# Mutations in a minibinder against a Jatrophihabitans helix-turn-helix transcriptional regulator

The target, a helix-turn-helix transcriptional regulator from Jatrophihabitans: MSDGRFVVLEHHDPGQVRRIARQVAGSNPSVLTAGWQVPPDHSAGDVVCVGRVVDTDDAARAVLAAVAGADLVIDAGSADRDVIDRLCDDLRRLGVLDHRVEPPPAIPLDDVQQDLLGLLMAGATLGQAARVLHLSRRTADRRLAASRQALNVDSTTEAVTAARRLGVEPIDFRSRPDS

The starting minibinder: SFMKELFEVIHGLSPYAFRAVVVDNYKNDPKFLKMFLKFYEENKDDDDPDIQKFLRRVSEIFKEL

Folding the sequences together gives this model.
């Protein structure tokens, strides 16, 4: 039985929560699911559950998923302190707890810019990334240039590196059909 | 055994989490009660205080169901 990984988040907005959930799932070849129920067609050890915990009922459902073997990413920003403390105590007994109470740095990129850099990060050419995003090459080039300015870097390589440090995830494009 | 593995995982959890796991197993596994009663008989004289607490807490939950 391997130790589960549990991330408990305070002061994170829903986009930050989803980004962290994808990072956790991407570290293991895992299925990301919303809520505290492990899908019946998967082993719990292959599942990352992401959701909110507000009250003790929510916390109990999350712990039940952890006992079943799932990894968890928990938005606890709306929970009372005693709910968070008991949840964290239980999760420490079950596996590895990562409790984050400070917001991550904002990513100064819009969604298209993040997707573009995520595709380049995974090894796509600009042409391939443009096709995946349904952009002309000219538009993709302009968006890439804007992302370099937003990140205050001079090169595409530096932009990819900066985006990775800020939490932009690589996007797997090789399992997708080319258009 | 399943009951021994369950004990190892849940005996130290908070009361709410412990209860949730026991109730979930009872609702979703029709053999759970029988497995617990067998585990109880096999372990009722075990001198481990954590085992005795587990037996007591699960029994108390079953009285409520």
């Amino acid at each position: 039985m391997s130790d589960g990984r549990f991330v408990v988040l305070e002061h994170h907005d829903p986009g930050q929560v989803r980004r962290i959930a994808r990072q956790v799932a991407g570290s293991n070849p895992s299925v990301l699911t919303a809520g505290w129920q492990v899908p019946p067609d998967h082993s719990a050890g292959d599942v990352v559950c992401v959701g909110r915990v507000v009250d003790t009922d929510d916390a109990a459902r999350a712990v039940l998923a952890a006992v079943a073997g799932a990894d968890l990413v928990i938005d606890a920003g709306s929970a009372d302190r005693d709910v968070i403390d008991r949840l964290c105590d239980d999760l420490r007994r079950l596996g590895v707890l990562d409790h984050r109470v400070e917001p991550p740095p904002a990513i100064p990129l819009d969604d298209v810019q993040q997707d573009l850099l995520g595709l380049l990060m995974a090894g796509a050419t600009l042409g391939q990334a443009a096709r995946v995003l349904h952009l002309s090459r000219r538009t993709a080039d302009r968006r890439l240039a804007a992302s370099r300015q937003a990140l205050n870097v001079d090169s595409t390589t530096e932009a990819v590196t900066a985006a990775r440090r800020l939490g932009v995830e690589p996007i797997d494009f090789r399992s997708r059909p080319d258009s | 055994s399943f009951m021994k593995e369950l004990f190892e995982v849940i005996h130290g959890l908070s009361p709410y989490a412990f209860r949730a796991v026991v109730v979930d197993n009872y609702k979703n596994d029709p053999k759970f009660l029988k497995m617990f009663l067998k585990f109880y008989e096999e372990n009722k004289d075990d001198d481990d205080p954590d085992i005795q607490k587990f037996l007591r807490r699960v029994s108390e939950i079953f009285k409520e169901l």

Every structure here was predicted and every effect judged by a computed interface score; nothing was measured.

Design 1. Mutating the binder's Val21 to Ile and Asp24 to Val made the modelled interaction far weaker. In the parent, here the starting design, both helix 2 residues lay against target Leu64, and Val21 also reached target Val67. The mutant could not be placed reliably, so either change may have spoiled the fit.

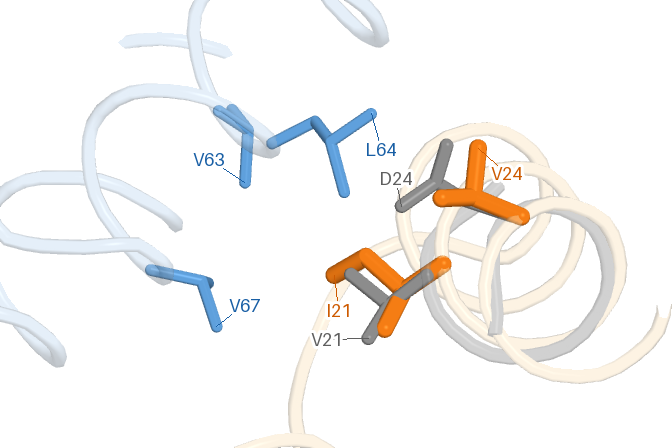
Val21 to Ile and Asp24 to Val, with old side chains in gray, new ones in orange and target Val63, Leu64 and Val67 in blue. Throughout, dashed lines are the polar contacts of just the one model drawn; the description keeps to bonds found in a majority of the models.

Design 2. Ile51 to Leu left the score essentially unchanged, and the parent was kept. Neither side chain made a steady contact with the target from this position in helix 4, which probably explains the indifference.

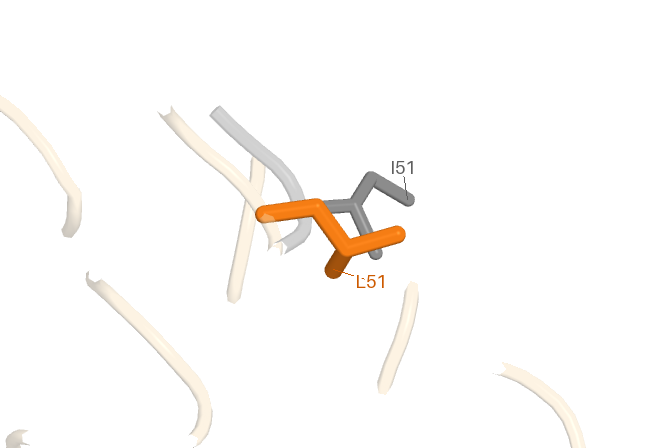
Ile51 to Leu, with no target residue near enough to draw.

Design 3. Gly12 to Ser with Ser14 to Asp was strongly disfavored by the calculation. In the loop after helix 1, the Gly12 backbone had hydrogen-bonded to target Arg93, while Ser14 held target Asp90 through both backbone and side chain. No dependable binding mode remained. A carboxylate facing Asp90 would plausibly be repelled, though losing the glycine's flexibility may also have mattered.

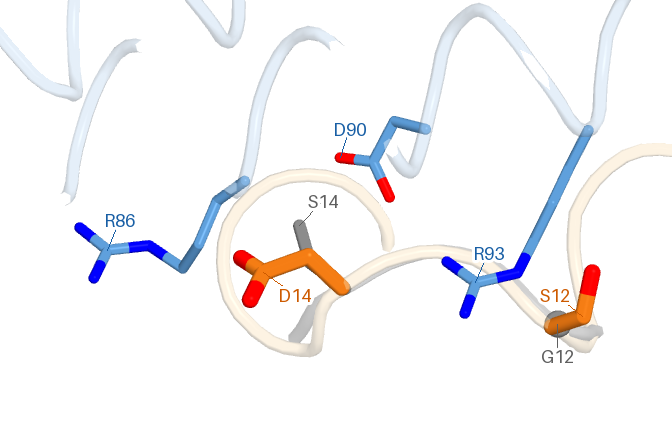
Gly12 to Ser and Ser14 to Asp beside target Arg86, Asp90 and Arg93.

Design 4. With Leu13 to Glu and Ala17 to Ser, the binder was predicted to bind much more weakly. Loop residue Leu13 had rested on target Asp90 and Leu94, and Ala17 in helix 2 on target Val63. The model no longer settled on a complex, perhaps because two nonpolar contacts had turned polar and one brought negative charge toward Asp90.

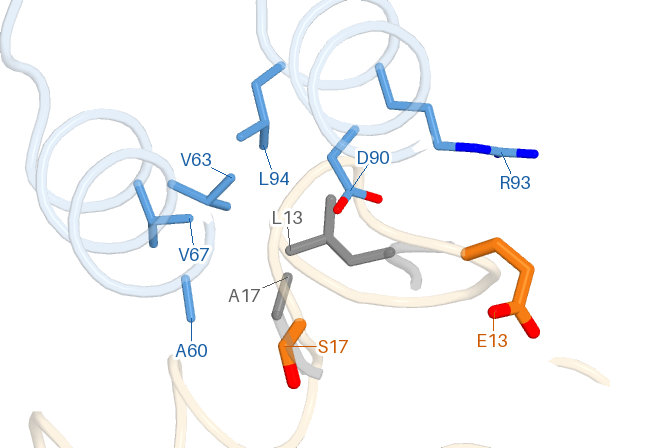
Leu13 to Glu and Ala17 to Ser, laid onto the parent's pose near target Val63, Asp90 and Leu94.

Design 5. Leu13 to Asn together with Ala20 to Lys was far inferior by the score. The binder's placement became uncertain. Asparagine is a short, polar substitute for a leucine lying against target Leu94, and lysine may have been too bulky where Ala20, in helix 2, had only grazed target Ala60 and Leu64.

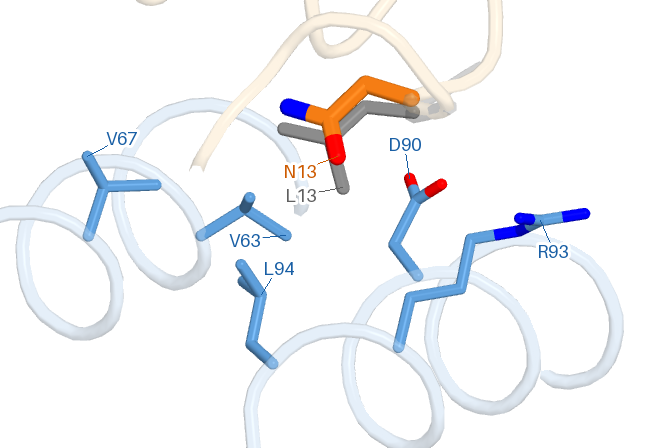
Leu13 to Asn, superimposed on the parent's pose near target Asp90, Arg93 and Leu94.

Design 6. Changing Leu13 to Lys and Ala17 to Asn made the design much less likely to bind, by the model. Lysine could in principle pair with target Asp90, but no convincing complex emerged. Target Leu94 and Val63, the former partners of Leu13 and Ala17, presumably suited hydrocarbon better than groups that are costly to strip of water.

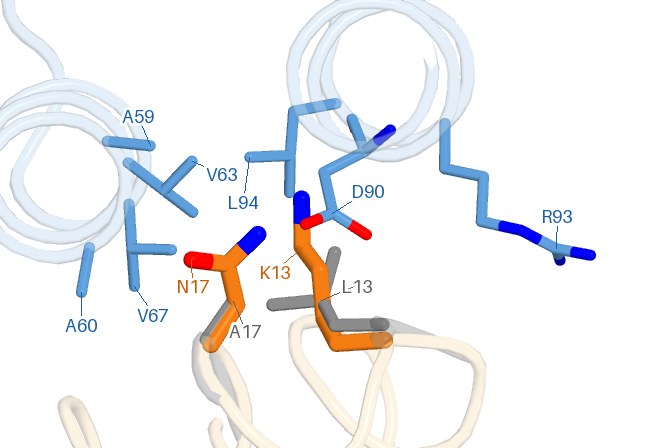
Leu13 to Lys and Ala17 to Asn, laid onto the parent's pose near target Val63, Asp90 and Leu94.

Design 7. Pro15 to Ala strengthened the modelled interaction, and this design became the parent. Neither residue made steady contact with the target from the start of helix 2, but the neighboring Tyr16 gained packing against target Ala59 and a hydrogen bond to target Asp90. Removing the proline ring may have let the backbone adjust and seat the tyrosine.

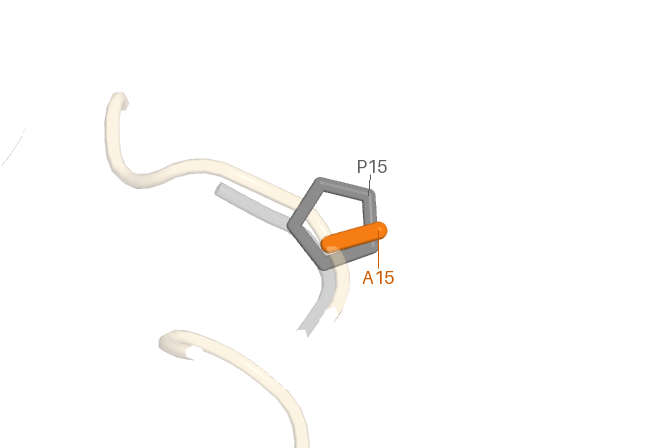
Pro15 to Ala, with no target residue within drawing range.

Design 8. Glu8 to Lys with Phe18 to Leu was favored by the calculation, and both were carried forward. These positions, in helices 1 and 2, had no consistent target contact before or after. Elsewhere, binder Ala20 settled onto target Ala60, while binder Val9 lost its packing against target Val67. That suggested a small repositioning, but the contacts did not reveal which mutation helped.

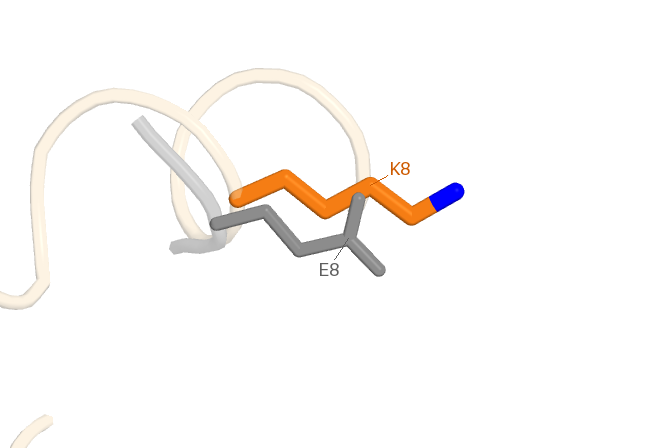
Glu8 to Lys, with no target residue close enough to show.

Design 9. Leu13 to Val plus Asp24 to Tyr was predicted to bind far more weakly than the parent. The model found no trustworthy arrangement of the two chains. Valine, though hydrophobic, may have been too short to reach target Leu94, or the tyrosine ring too large for the place Asp24 had occupied against target Leu64.

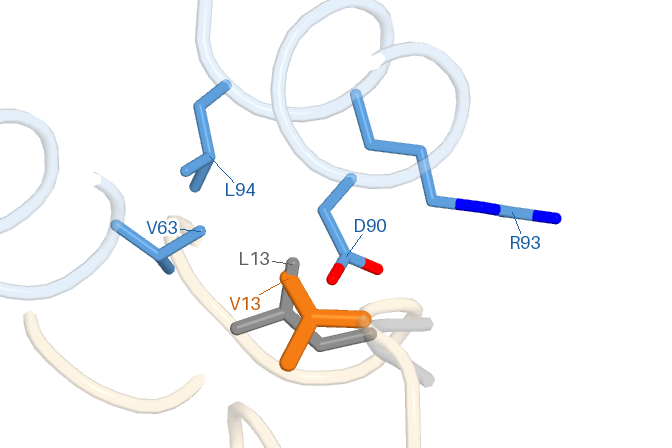
Leu13 to Val among target Val63, Asp90, Arg93 and Leu94.

Design 10. Ser14 to Pro alone greatly weakened the modelled interaction. Proline has neither a backbone NH nor a hydroxyl, so it could not reproduce the serine's hydrogen bonds to target Asp90. The binder lost its defined position, suggesting that this loop contact served as an anchor.

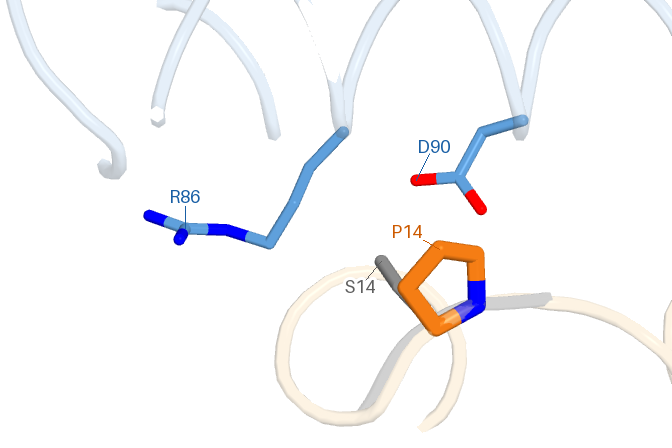
Ser14 to Pro, overlaid on the parent's pose beside target Arg86 and Asp90.

Design 11. The calculation heavily disfavored Lys4 to Glu combined with Tyr16 to Trp. Tyr16 had lain against target Ala59, Ala60 and Arg86 and hydrogen-bonded to Asp90. Tryptophan kept Ala60 and Arg86 and added Thr56, but lost Ala59 and the hydrogen bond. Position 4, in helix 1, made no steady contact either way, so the ring change seemed the likelier cause, although the charge reversal could not be excluded.

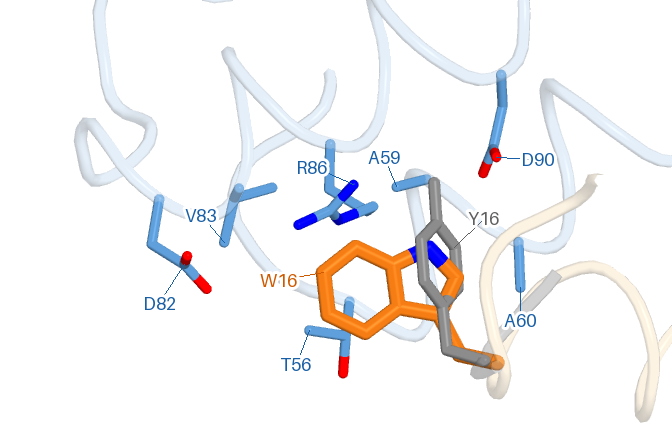
Tyr16 to Trp near target Thr56, Ala59, Ala60, Arg86 and Asp90.

Design 12. Val9 to Lys with Ser14 to Asn was predicted to bind more tightly and became the parent. In helix 1, Val9 had only brushed target Val67 and Leu94, whereas lysine hydrogen-bonded to the Val67 backbone. Asn14 preserved the serine's bonds to target Asp90, added hydrogen bonds to target Asp89 and the Arg86 backbone, and packed against Arg86 and Asp90. A longer, neutral donor appeared well suited to these aspartates, though either mutation could have supplied the gain.

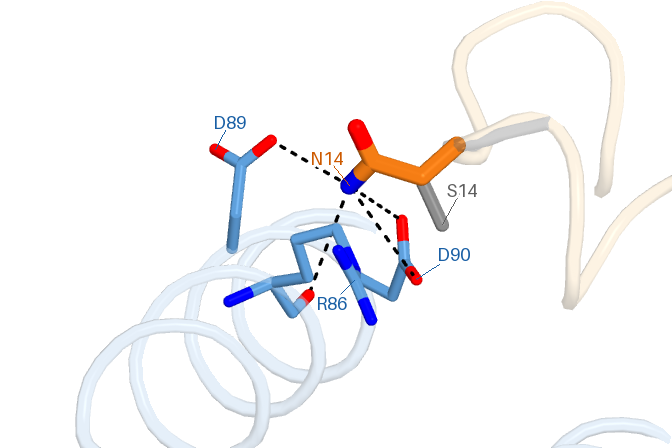
Ser14 to Asn beside target Arg86, Asp89 and Asp90.

Design 13. Lys9 to Glu and Ile10 to Val gave a design inferior by the score. Glutamate lay against target Leu94 but lost the hydrogen bond to the target's Val67 backbone, as expected of a side chain with no donor for a carbonyl. Next to it in helix 1, Val10 still touched Val67, as isoleucine had. The lost bond was a plausible cause, but the smaller side chain may have contributed.

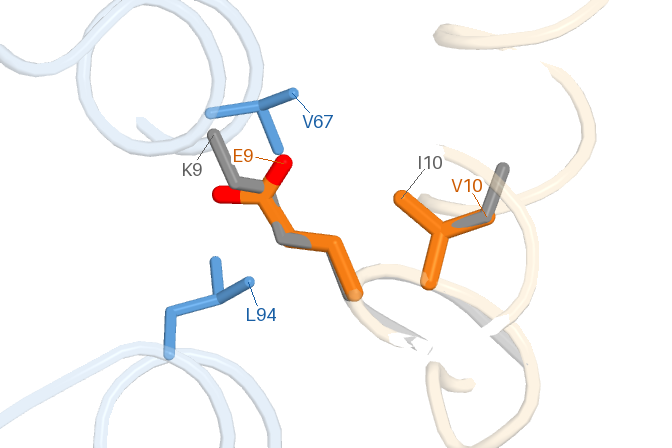
Lys9 to Glu and Ile10 to Val with target Val67 and Leu94.

Design 14. By the model, Lys9 to Leu with Leu13 to Tyr was far less likely to bind. No reliable complex was obtained. Leucine could not replace the lysine's hydrogen bond to target Val67, and tyrosine may have overfilled the space Leu13 had occupied against target Asp90 and Leu94.

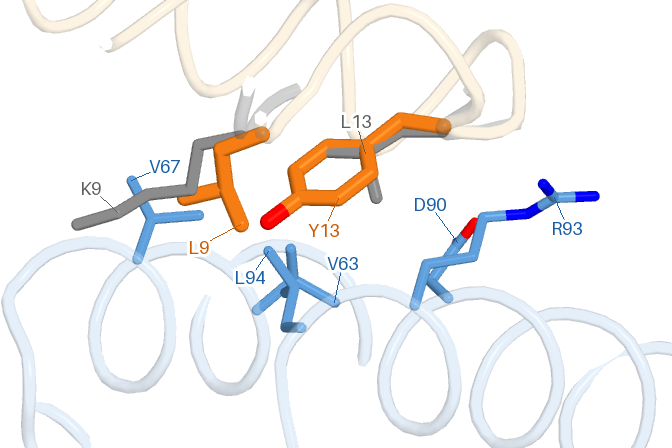
Lys9 to Leu and Leu13 to Tyr, laid onto the parent's pose near target Val67, Asp90 and Leu94.

Design 15. After Tyr16 to Phe and Val21 to Met, the modelled interaction became much weaker. Phenylalanine stayed against target Thr56, Ala59, Ala60 and Arg86, but lost contact with Val63 and Asp90, including the hydroxyl's hydrogen bond. Methionine kept target Leu64 and added Val67. The missing hydroxyl probably mattered, although the longer methionine may have carried its own cost.

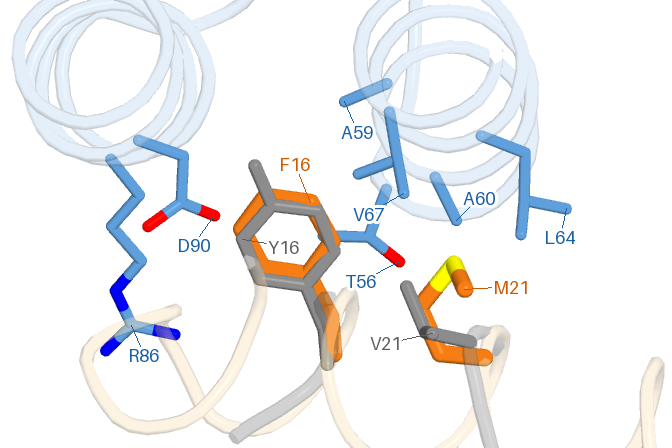
Tyr16 to Phe and Val21 to Met near target Ala60, Leu64, Val67, Arg86 and Asp90.

Design 16. Tyr16 to Pro was disfavored by the calculation. Of the tyrosine's broad footprint, proline retained only target Thr56. Binder Leu13 picked up target Val63 and binder Val21 picked up target Val67, while binder Ala20 left target Leu64. This repacking may have softened the loss, which was smaller than in designs 11 and 15. The missing Asp90 bond, common to all three, therefore could not alone explain their larger penalties.

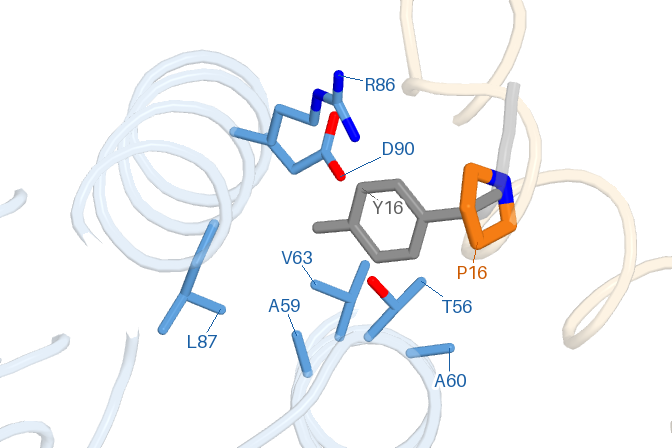
Tyr16 to Pro near target Thr56, Ala59, Ala60, Val63, Arg86 and Asp90.

The best overall was design 12, which carried Glu8 to Lys, Val9 to Lys, Ser14 to Asn, Pro15 to Ala and Phe18 to Leu. It was far superior to the start by the score, and its interface was modelled with confidence.

Its sequence: SFMKELFKKIHGLNAYALRAVVVDNYKNDPKFLKMFLKFYEENKDDDDPDIQKFLRRVSEIFKEL

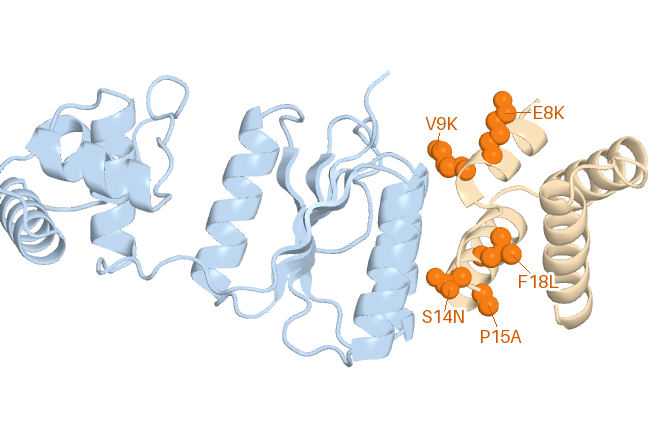
The final complex, with the target pale blue, the binder pale orange and side chains that differ from the start as orange spheres.

The predictions favored a binder that surrounded target Asp90 with neutral hydrogen-bond donors: an asparagine with a free backbone NH at position 14 and a tyrosine at 16, with alanine rather than proline between them. Nearby, the binder's Gly12 backbone held target Arg93, and Leu13 covered target Leu94. Position 13 seemed to need leucine's size as well as its hydrophobicity, although every replacement came with a second mutation.

Along the target's nonpolar stretch of Ala60, Val63, Leu64 and Val67, the favored binder offered small alanines at 17 and 20, aliphatic Ile10 and Val21, and the short Asp24, with Lys9 reaching the target backbone. The predictions argued against designs with an acid or proline at 14, polar residues at 13 or 17, bulkier side chains at 20, 21 or 24, or any of the tested substitutes for Tyr16. Most of those cautions rested on paired mutations.